The binder covered a patch near the start of the target chain, made of loops, a short helical stretch and the beginning of a strand, where aromatic and aliphatic side chains lay among charged ones. The target was a leucine-rich repeat-containing N-terminal plant-type domain-containing protein from flowering plants (Mesangiospermae), possibly just one domain of it. Every structure and every effect on binding described here was predicted by computer, and none was measured.

Target sequence: MTCRYIGPNNFSGTLPPELGNLVKLKTLYMDSCGLGGEIPSTFAKLTNMVNLWASDNPFSGKIPDFIGNWTQLTDLRFQGNSFEGPIPTSFSQLTSLSIL

Starting binder, a helical minibinder of 94 residues: DDEFTDDERDIAVLAFLAQLRDGNDRLLELAAKLGEEAGDPESKEFARILRRLRAYVRSGESLDDILDRLSDREMQIIARVWARFLSEEARAAQ

The predicted pose of the binder on its target:
């Protein structure tokens, strides 16, 4: 459960860009953590990601195109956020993905 | 309930290092308390780890470089001690 480490009580309510340096990360569960702002561009490096749960937060900006390069991704949950624009076309590369 | 997946451990350690870089006084209080109460090996090891990490932060090293210096064992100790501290704070805030 990630919220106690990265929620608003311990940070400014945004994802620290340094998380993008955990390049072996396969799973990040942060549903309902009170996190906002944009997904950091450093997350492009998390190409081993399998599960990303980020539902029910005030995340904003566009859903990052770089997620389409996460070829191991099978479960992406980002409903209940403030993202704008469409799901990136790069996601067509992710043939095993379940998006919620 | 101190078990962590590798991913949870890495996230907890990274969050801990970010708090240390930002000069979080409550983290320093934990370190002082555990160092003074050095009744068990894990608390002693955590205090030693924290002193070393503070020196790296003060020298201006990046969190990436600091993270690379930690062994899996050291990361596990940090994650366990930090998680207990945060759990106690959450309970006290209720």
């Amino acid at each position: 459960m990630t919220c106690r480490y990265i929620g608003p009580n311990n940070f400014s309510g945004t994802l620290p860009p340094e998380l993008g340096n955990l390049v072996k990360l396969k799973t990040l569960y942060m549903d309902s953590c009170g996190l906002g702002g944009e997904i950091p561009s450093t997350f492009a490096k998390l190409t081993n990601m399998v599960n990303l749960w980020a539902s029910d937060n005030p995340f904003s900006g566009k859903i990052p195109d770089f997620i389409g390069n996460w070829t191991q991704l099978t479960d992406l949950r980002f409903q209940g956020n403030s993202f704008e624009g469409p799901i990136p076309t790069s996601f067509s590369q992710l043939t095993s993905l379940s998006i919620l | 309930d101190d078990e962590f997946t590798d991913d949870e451990r890495d996230i907890a350690v990274l969050a801990f290092l970010a708090q240390l870089r930002d000069g979080n006084d409550r983290l320093l209080e934990l370190a002082a308390k555990l160092g003074e109460e050095a009744g068990d090996p894990e608390s002693k090891e955590f205090a030693r780890i924290l002193r070393r990490l503070r020196a790296y932060v003060r020298s201006g090293e990046s969190l990436d470089d600091i993270l690379d210096r930690l062994s899996d064992r050291e990361m596990q100790i940090i994650a366990r001690v930090w998680a207990r501290f945060l759990s106690e704070e959450a309970r006290a805030a209720q």

The binder's first helix made most of the contacts, running from target L25, K26 and T27 past L22 and E18 to F11. Its fourth helix reached target E18 and N21, and its fifth reached target R4 and Y5. Each round made substitutions in the parent, meaning the best binder so far, and was compared with it.

## Round 1

E8N+W82M+A83Y+S87V changed one position in the first helix and three in the fifth. Binder E8 had grazed target Y5 and W82 target N10, while A83 had packed on target Y5 and S87 had hydrogen-bonded to target R4.

Predicted binding was greatly reduced, and the model could not place the variant confidently. Valine cannot make serine's side-chain hydrogen bond, and tyrosine may have crowded the interface, but neither change was tested alone.

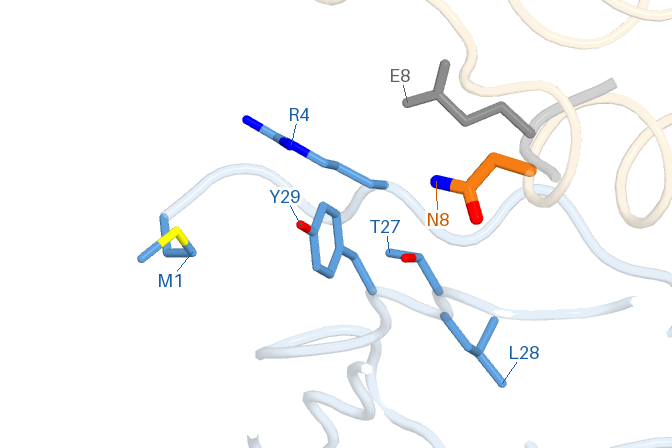
E8N is shown near target R4, T27 and L28, with the old side chain gray, the new one orange and target residues blue. Here and below, any dashes link polar atoms that lie close in one sampled model; the description keeps to bonds found in a majority of the models.

## Round 2

A15V enlarged a first-helix alanine that had rested against target F11.

Computed binding was essentially unchanged, so the parent stayed. The valine only brushed target Y5, I6, P16 and L19. Binder F4 gained contact with target R4 and binder Q19 with target F11, while binder A18 lost F11. These gains and losses may have cancelled.

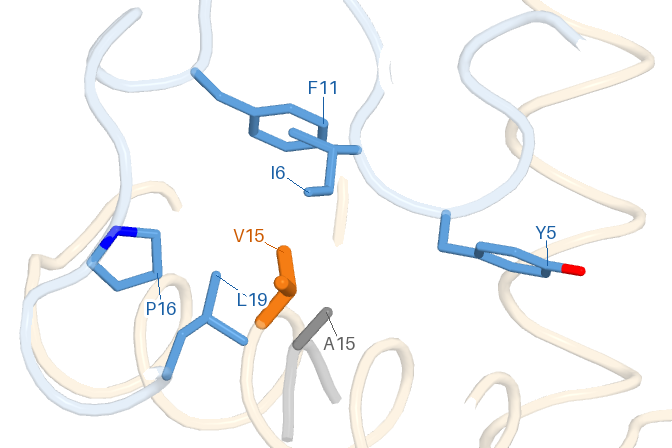
A15V is shown with target Y5, I6, F11, P16 and L19.

## Round 3

A18V made the same substitution one turn further along, where the alanine had also touched target F11.

This variant ranked higher and became the parent. The valine kept target F11 and also packed against target E18. Its extra methyl groups probably filled space beside the glutamate, whose stem offers nonpolar surface despite its charged tip.

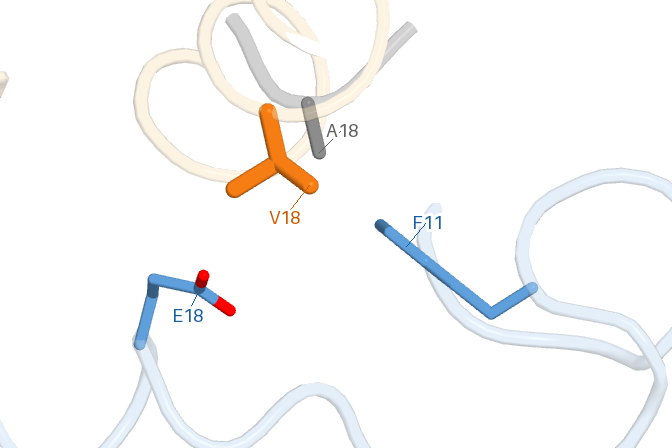
A18V is shown with target F11 and E18.

## Round 4

E8K+A12V+A79S+A83L centered on target Y5. Binder A12 and A83 had packed on that ring and A79 had skimmed it, while E8 had lightly touched target M1.

Computed binding went down, and the set was discarded. Binder K8, V12 and L83 all packed on target Y5, and S79 had no lasting contact. The contacts did not explain the loss, though they showed that surrounding the ring with larger side chains was no guarantee of a gain.

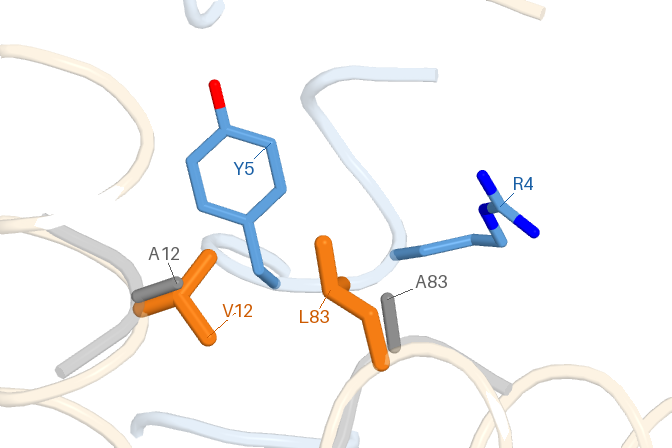
A83L and A12V are shown with target R4 and Y5.

## Round 5

L14K+V18K+L67Y+L86A replaced four nonpolar residues. Binder L14 had lain against target E18, L19 and L22, and V18 against target F11 and E18. Binder L67 had just reached target L22, and L86 had packed on target Y5.

The combination was expected to hurt binding severely, and no reliable complex emerged. Burying two lysines in place of hydrophobic packing was a plausible cause, although the other substitutions could have contributed.

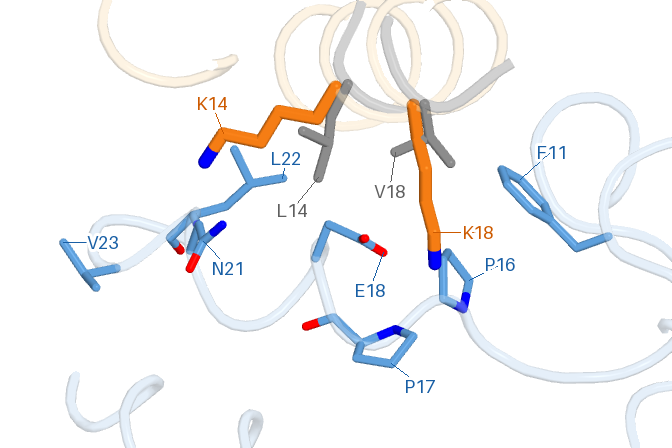
V18K and L14K are overlaid on the parent's pose, near target F11, P16, E18 and L22.

## Round 6

F4L+A12G+R21A+S59A trimmed four side chains. Binder F4 and A12 had packed on target Y5, R21 had formed a salt bridge with target E18, and S59 had made no steady contact.

The variant ranked far lower, with its position on the target uncertain. Alanine cannot form the salt bridge, and glycine tends to loosen a helix, so there was more than one likely culprit.

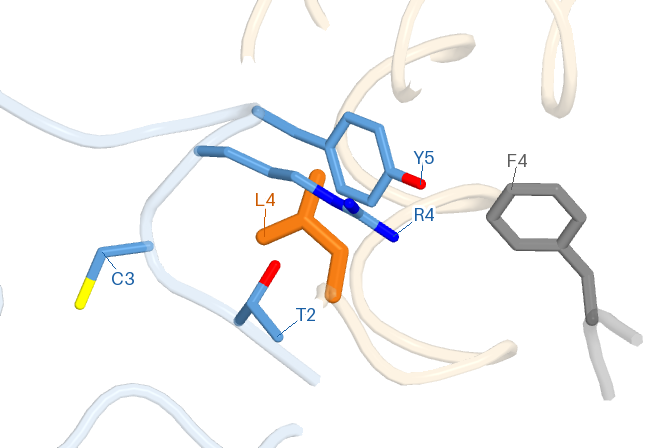
F4L is overlaid on the parent's pose, near target C3, R4 and Y5.

## Round 7

L14M exchanged the first-helix leucine that had packed on target E18, L19 and L22.

Predicted binding improved, and the methionine was carried forward. It touched the same target residues, so the contacts alone did not account for the gain. An unbranched, flexible side chain may simply have fitted among them more closely.

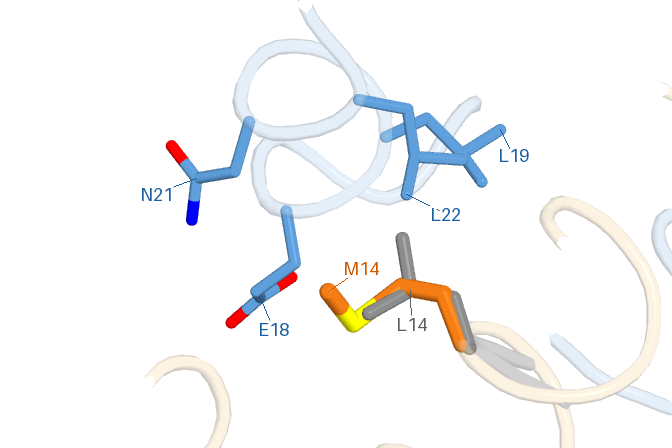
L14M is shown with target E18, L19, N21 and L22.

## Round 8

I77V shortened a fifth-helix residue that had no persistent contact with the target.

The variant ranked about level with the parent and was not kept. Valine stayed clear of the target too, and losing one methyl group there apparently mattered little.

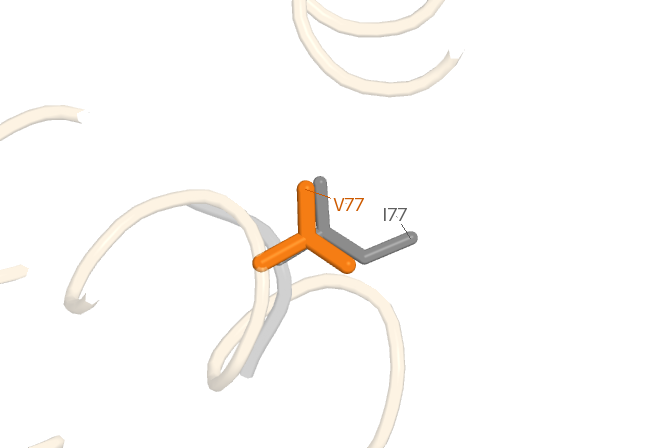
I77V is shown with no target residue near enough to draw.

## Round 9

In D10I+R21Q+L67F, binder D10 had packed on target L22, L67 had grazed that same leucine, and R21 had paired with target E18.

Computed binding fell sharply, leaving no trustworthy pose. Adding hydrophobic bulk near target L22 might have looked attractive, but it came with removal of the arginine's charge. Either crowding or the missing salt bridge could have been responsible.

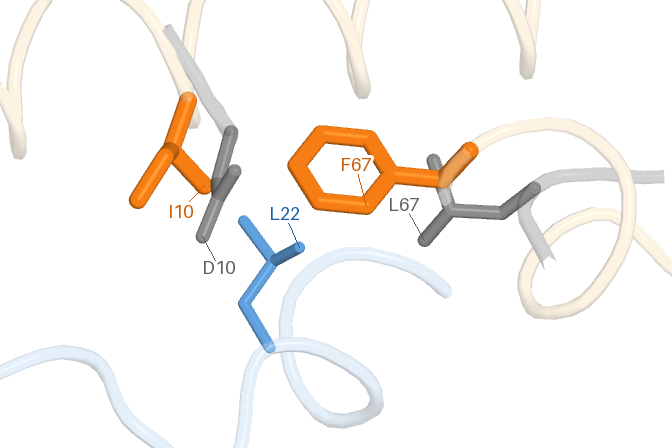
D10I and L67F are shown with target L22.

## Round 10

A15L+E36R+E45L+A83Q combined two interface substitutions with two elsewhere. Binder A15 had touched target Y5 and F11, and A83 target Y5. Binder E36 and E45, in the second and third helices, had no steady contacts.

The set was predicted to boost binding and became the parent. Binder L15 packed on target I6, P16 and L19, while Q83 lay against target R4 and hydrogen-bonded to its backbone. Binder R36 and L45 remained off the interface.

Nearby, binder E8 gained a salt bridge to target R4, and both E8 and binder I11 packed on target Y5. Binder A12 lost target Y5, and binder Q19 lost target N10. Leucine seemed to fill a hydrophobic patch that valine had only brushed, but its share of the gain was not isolated.

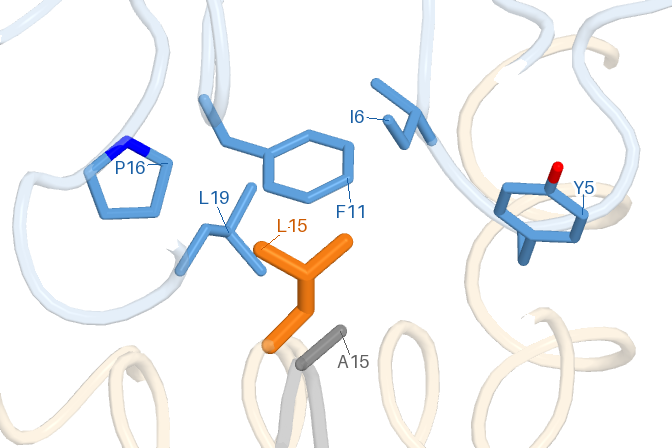
A15L is shown with target Y5, I6, F11, P16 and L19.

## Round 11

D40T+L63P+D64P altered a loop and the fourth helix. Binder D40 had no regular target contact, L63 had skimmed target E18, and D64 had packed on and hydrogen-bonded to target N21.

Computed binding went up, and all three were kept. Binder P64 packed on target E18 and N21, P63 still only skimmed E18, and T40 stayed away. The hydrogen bond to target N21 disappeared, as did binder E8's salt bridge and Q83's packing with target R4. Proline may have stiffened this segment, or removing an aspartate near target E18 may have eased repulsion.

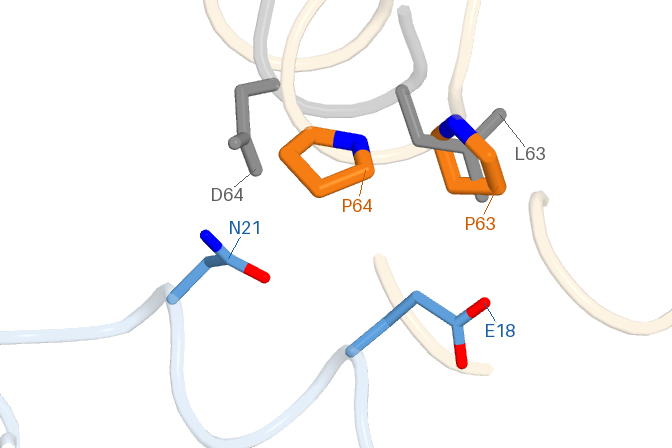
D64P and L63P are shown with target E18 and N21.

## Round 12

V18K, this time alone, replaced the valine that by now packed on target P16 and E18.

Predicted binding was much reduced. The lysine touched both residues, and binder D7 gained packing on target K26, but binder R21 lost its salt bridge and P64 its packing with target E18. Although lysine could in principle pair with that glutamate, it seems instead to have disturbed the existing partners.

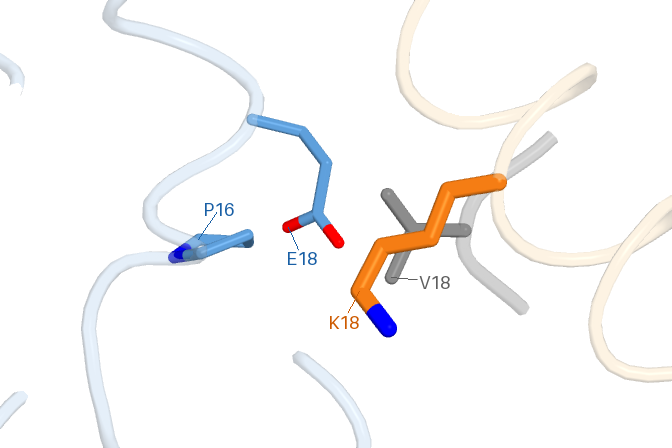
V18K is shown with target P16 and E18.

## Round 13

L15E put an acidic side chain where leucine had nestled against target I6, P16 and L19.

This variant ranked far below the parent and had no dependable pose. Those nonpolar neighbors probably could not compensate a carboxylate for losing its surrounding water. Alanine, valine and leucine, all uncharged, had been accommodated here.

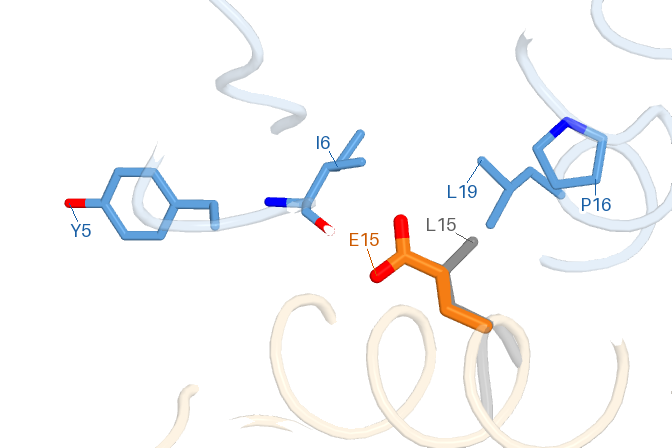
L15E is overlaid on the parent's pose, near target Y5, I6, P16 and L19.

## Round 14

M14F+Q19L+R21Y+N24Y changed the first helix and the following loop. Binder M14 had packed on target E18, L19 and L22, and R21 had bridged to target E18. Binder Q19 had rested on target F11, which N24 had only grazed.

Together they were predicted to diminish binding greatly, and the model found no convincing placement. Three new aromatic rings may have been too bulky, and the salt bridge was again impossible.

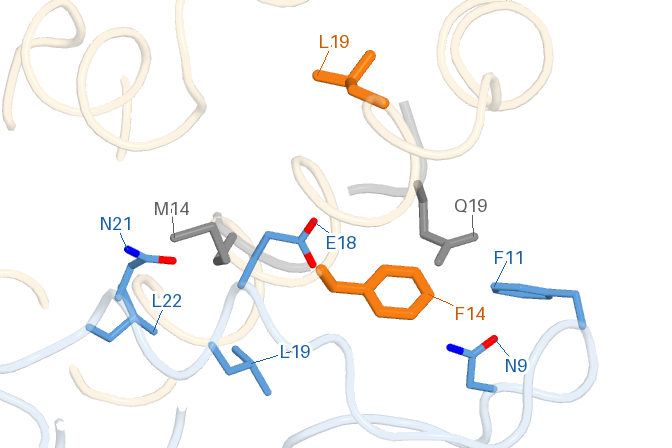
M14F and Q19L are overlaid on the parent's pose, near target F11, E18, L19 and L22.

## Round 15

M14R changed only the methionine lying against target E18, L19 and L22.

Computed binding dropped steeply, and the complex could not be modelled with confidence. Despite the nearby glutamate, arginine probably brought its charge too close to the two target leucines, a site that had accepted leucine and methionine.

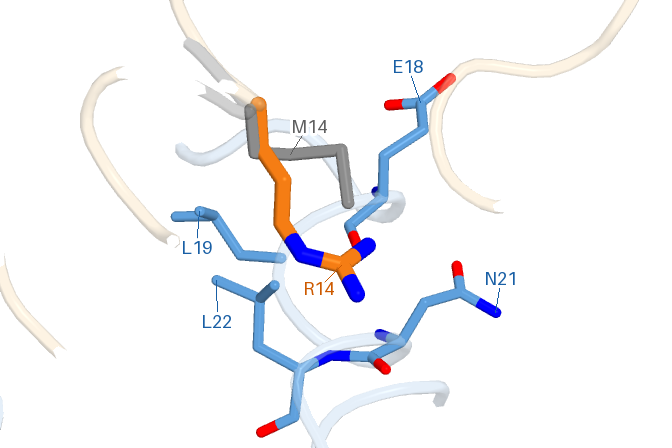
M14R is overlaid on the parent's pose, near target E18, L19, N21 and L22.

## Round 16

M14L+P64A+L86F touched three helices. Binder M14 had contacted target E18, L19 and L22, P64 target E18 and N21, and L86 target I6 and G7.

The variant ranked lower and was set aside. Binder L14 kept the same partners, A64 retained only target N21, and V18 lost target P16. Binder F86 spread across target C3 through G7, yet that broader contact did not rescue the set. Undoing the substitution from round 7 probably contributed.

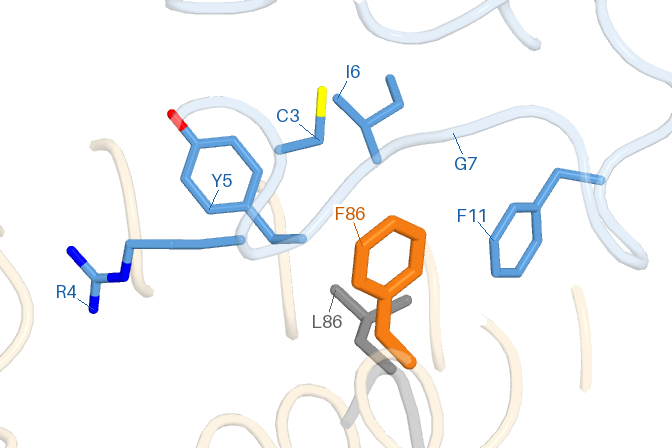
L86F is shown with target C3, R4, Y5, I6 and G7.

## Round 17

D7P replaced an aspartate early in the first helix that had packed on target L25 and hydrogen-bonded to the backbone of target K26 and T27.

The substitution was expected to hurt binding badly. Proline made only glancing contact with target L25 and neither hydrogen bond, while binder F4 gained packing on target Y5. The aspartate had probably anchored this end of the helix.

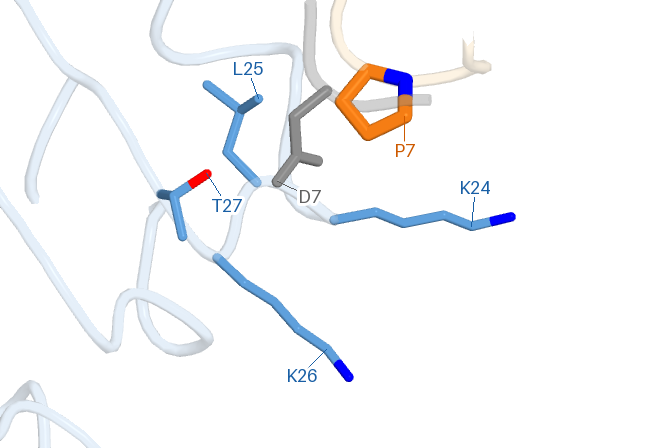
D7P is shown with target K24, L25, K26 and T27.

## Round 18

D6E+L50A+L53A changed one first-helix and two third-helix residues, none in steady contact with the target.

Predicted binding was reduced, so the parent stood. The new residues also stayed off the target, but binder P64 lost its packing on target E18. Shortening two leucines may have loosened the binder's own fold, though the contacts could not establish this.

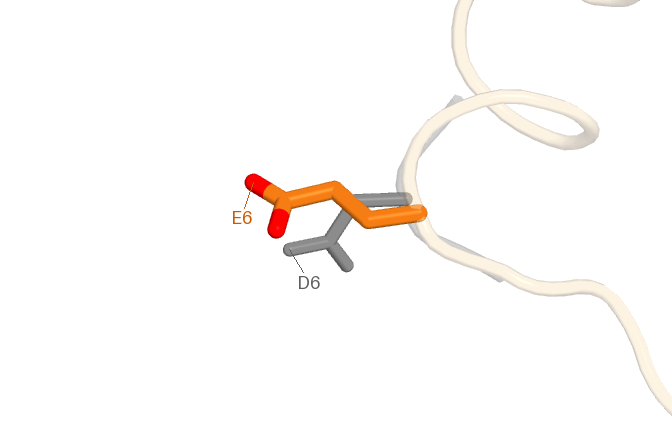
D6E is shown with no target residue close enough to draw.

## The final design

The best design came from round 11 and carried L14M+A15L+V18 in the first helix, the valine arising from A18V, together with E36R+D40T+E45L+L63P+D64P+A83Q. It ranked far higher than the start, and its interface was predicted with confidence.

Final sequence: DDEFTDDERDIAVMLFLVQLRDGNDRLLELAAKLGREAGTPESKLFARILRRLRAYVRSGESPPDILDRLSDREMQIIARVWQRFLSEEARAAQ

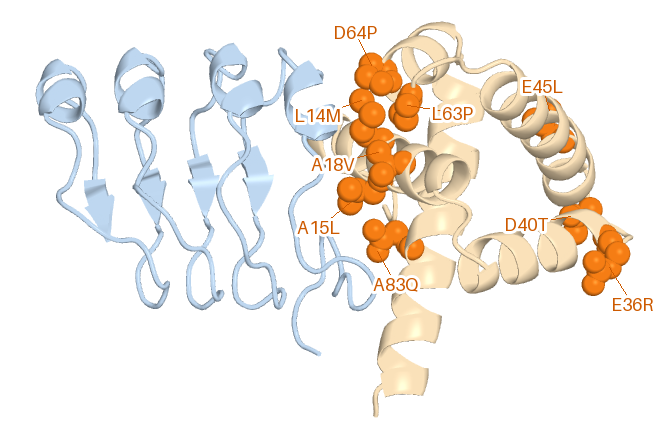
The final complex is shown with the target pale blue, the binder pale orange and side chains that differ from the start as orange spheres.

The predictions favored a nonpolar face on the binder's first helix: methionine at position 14 against target E18, L19 and L22, leucine at 15 against target I6, P16 and L19, and valine at 18 against target P16 and E18. Binder I11 extended that face to target L25 and L28, though it was never varied.

Polar contacts flanked this face. The predictions favored keeping binder D7 for its hydrogen bonds to the backbone of target K26 and T27. They also supported R21 as a partner for target E18, although it was only ever replaced alongside other residues. Binder P64 on target E18 and N21, and L86 on target I6 and G7, added outer packing whose separate value remained untested.

The clearest things to avoid were the charged residues tried at binder positions 14, 15 and 18, even with target E18 close by, and proline at 7. Sets that added aromatic bulk or trimmed the third helix's leucines also ranked lower. Overall, the predictions favored well-fitted aliphatic side chains and methionine in the center, with charges kept to the edges.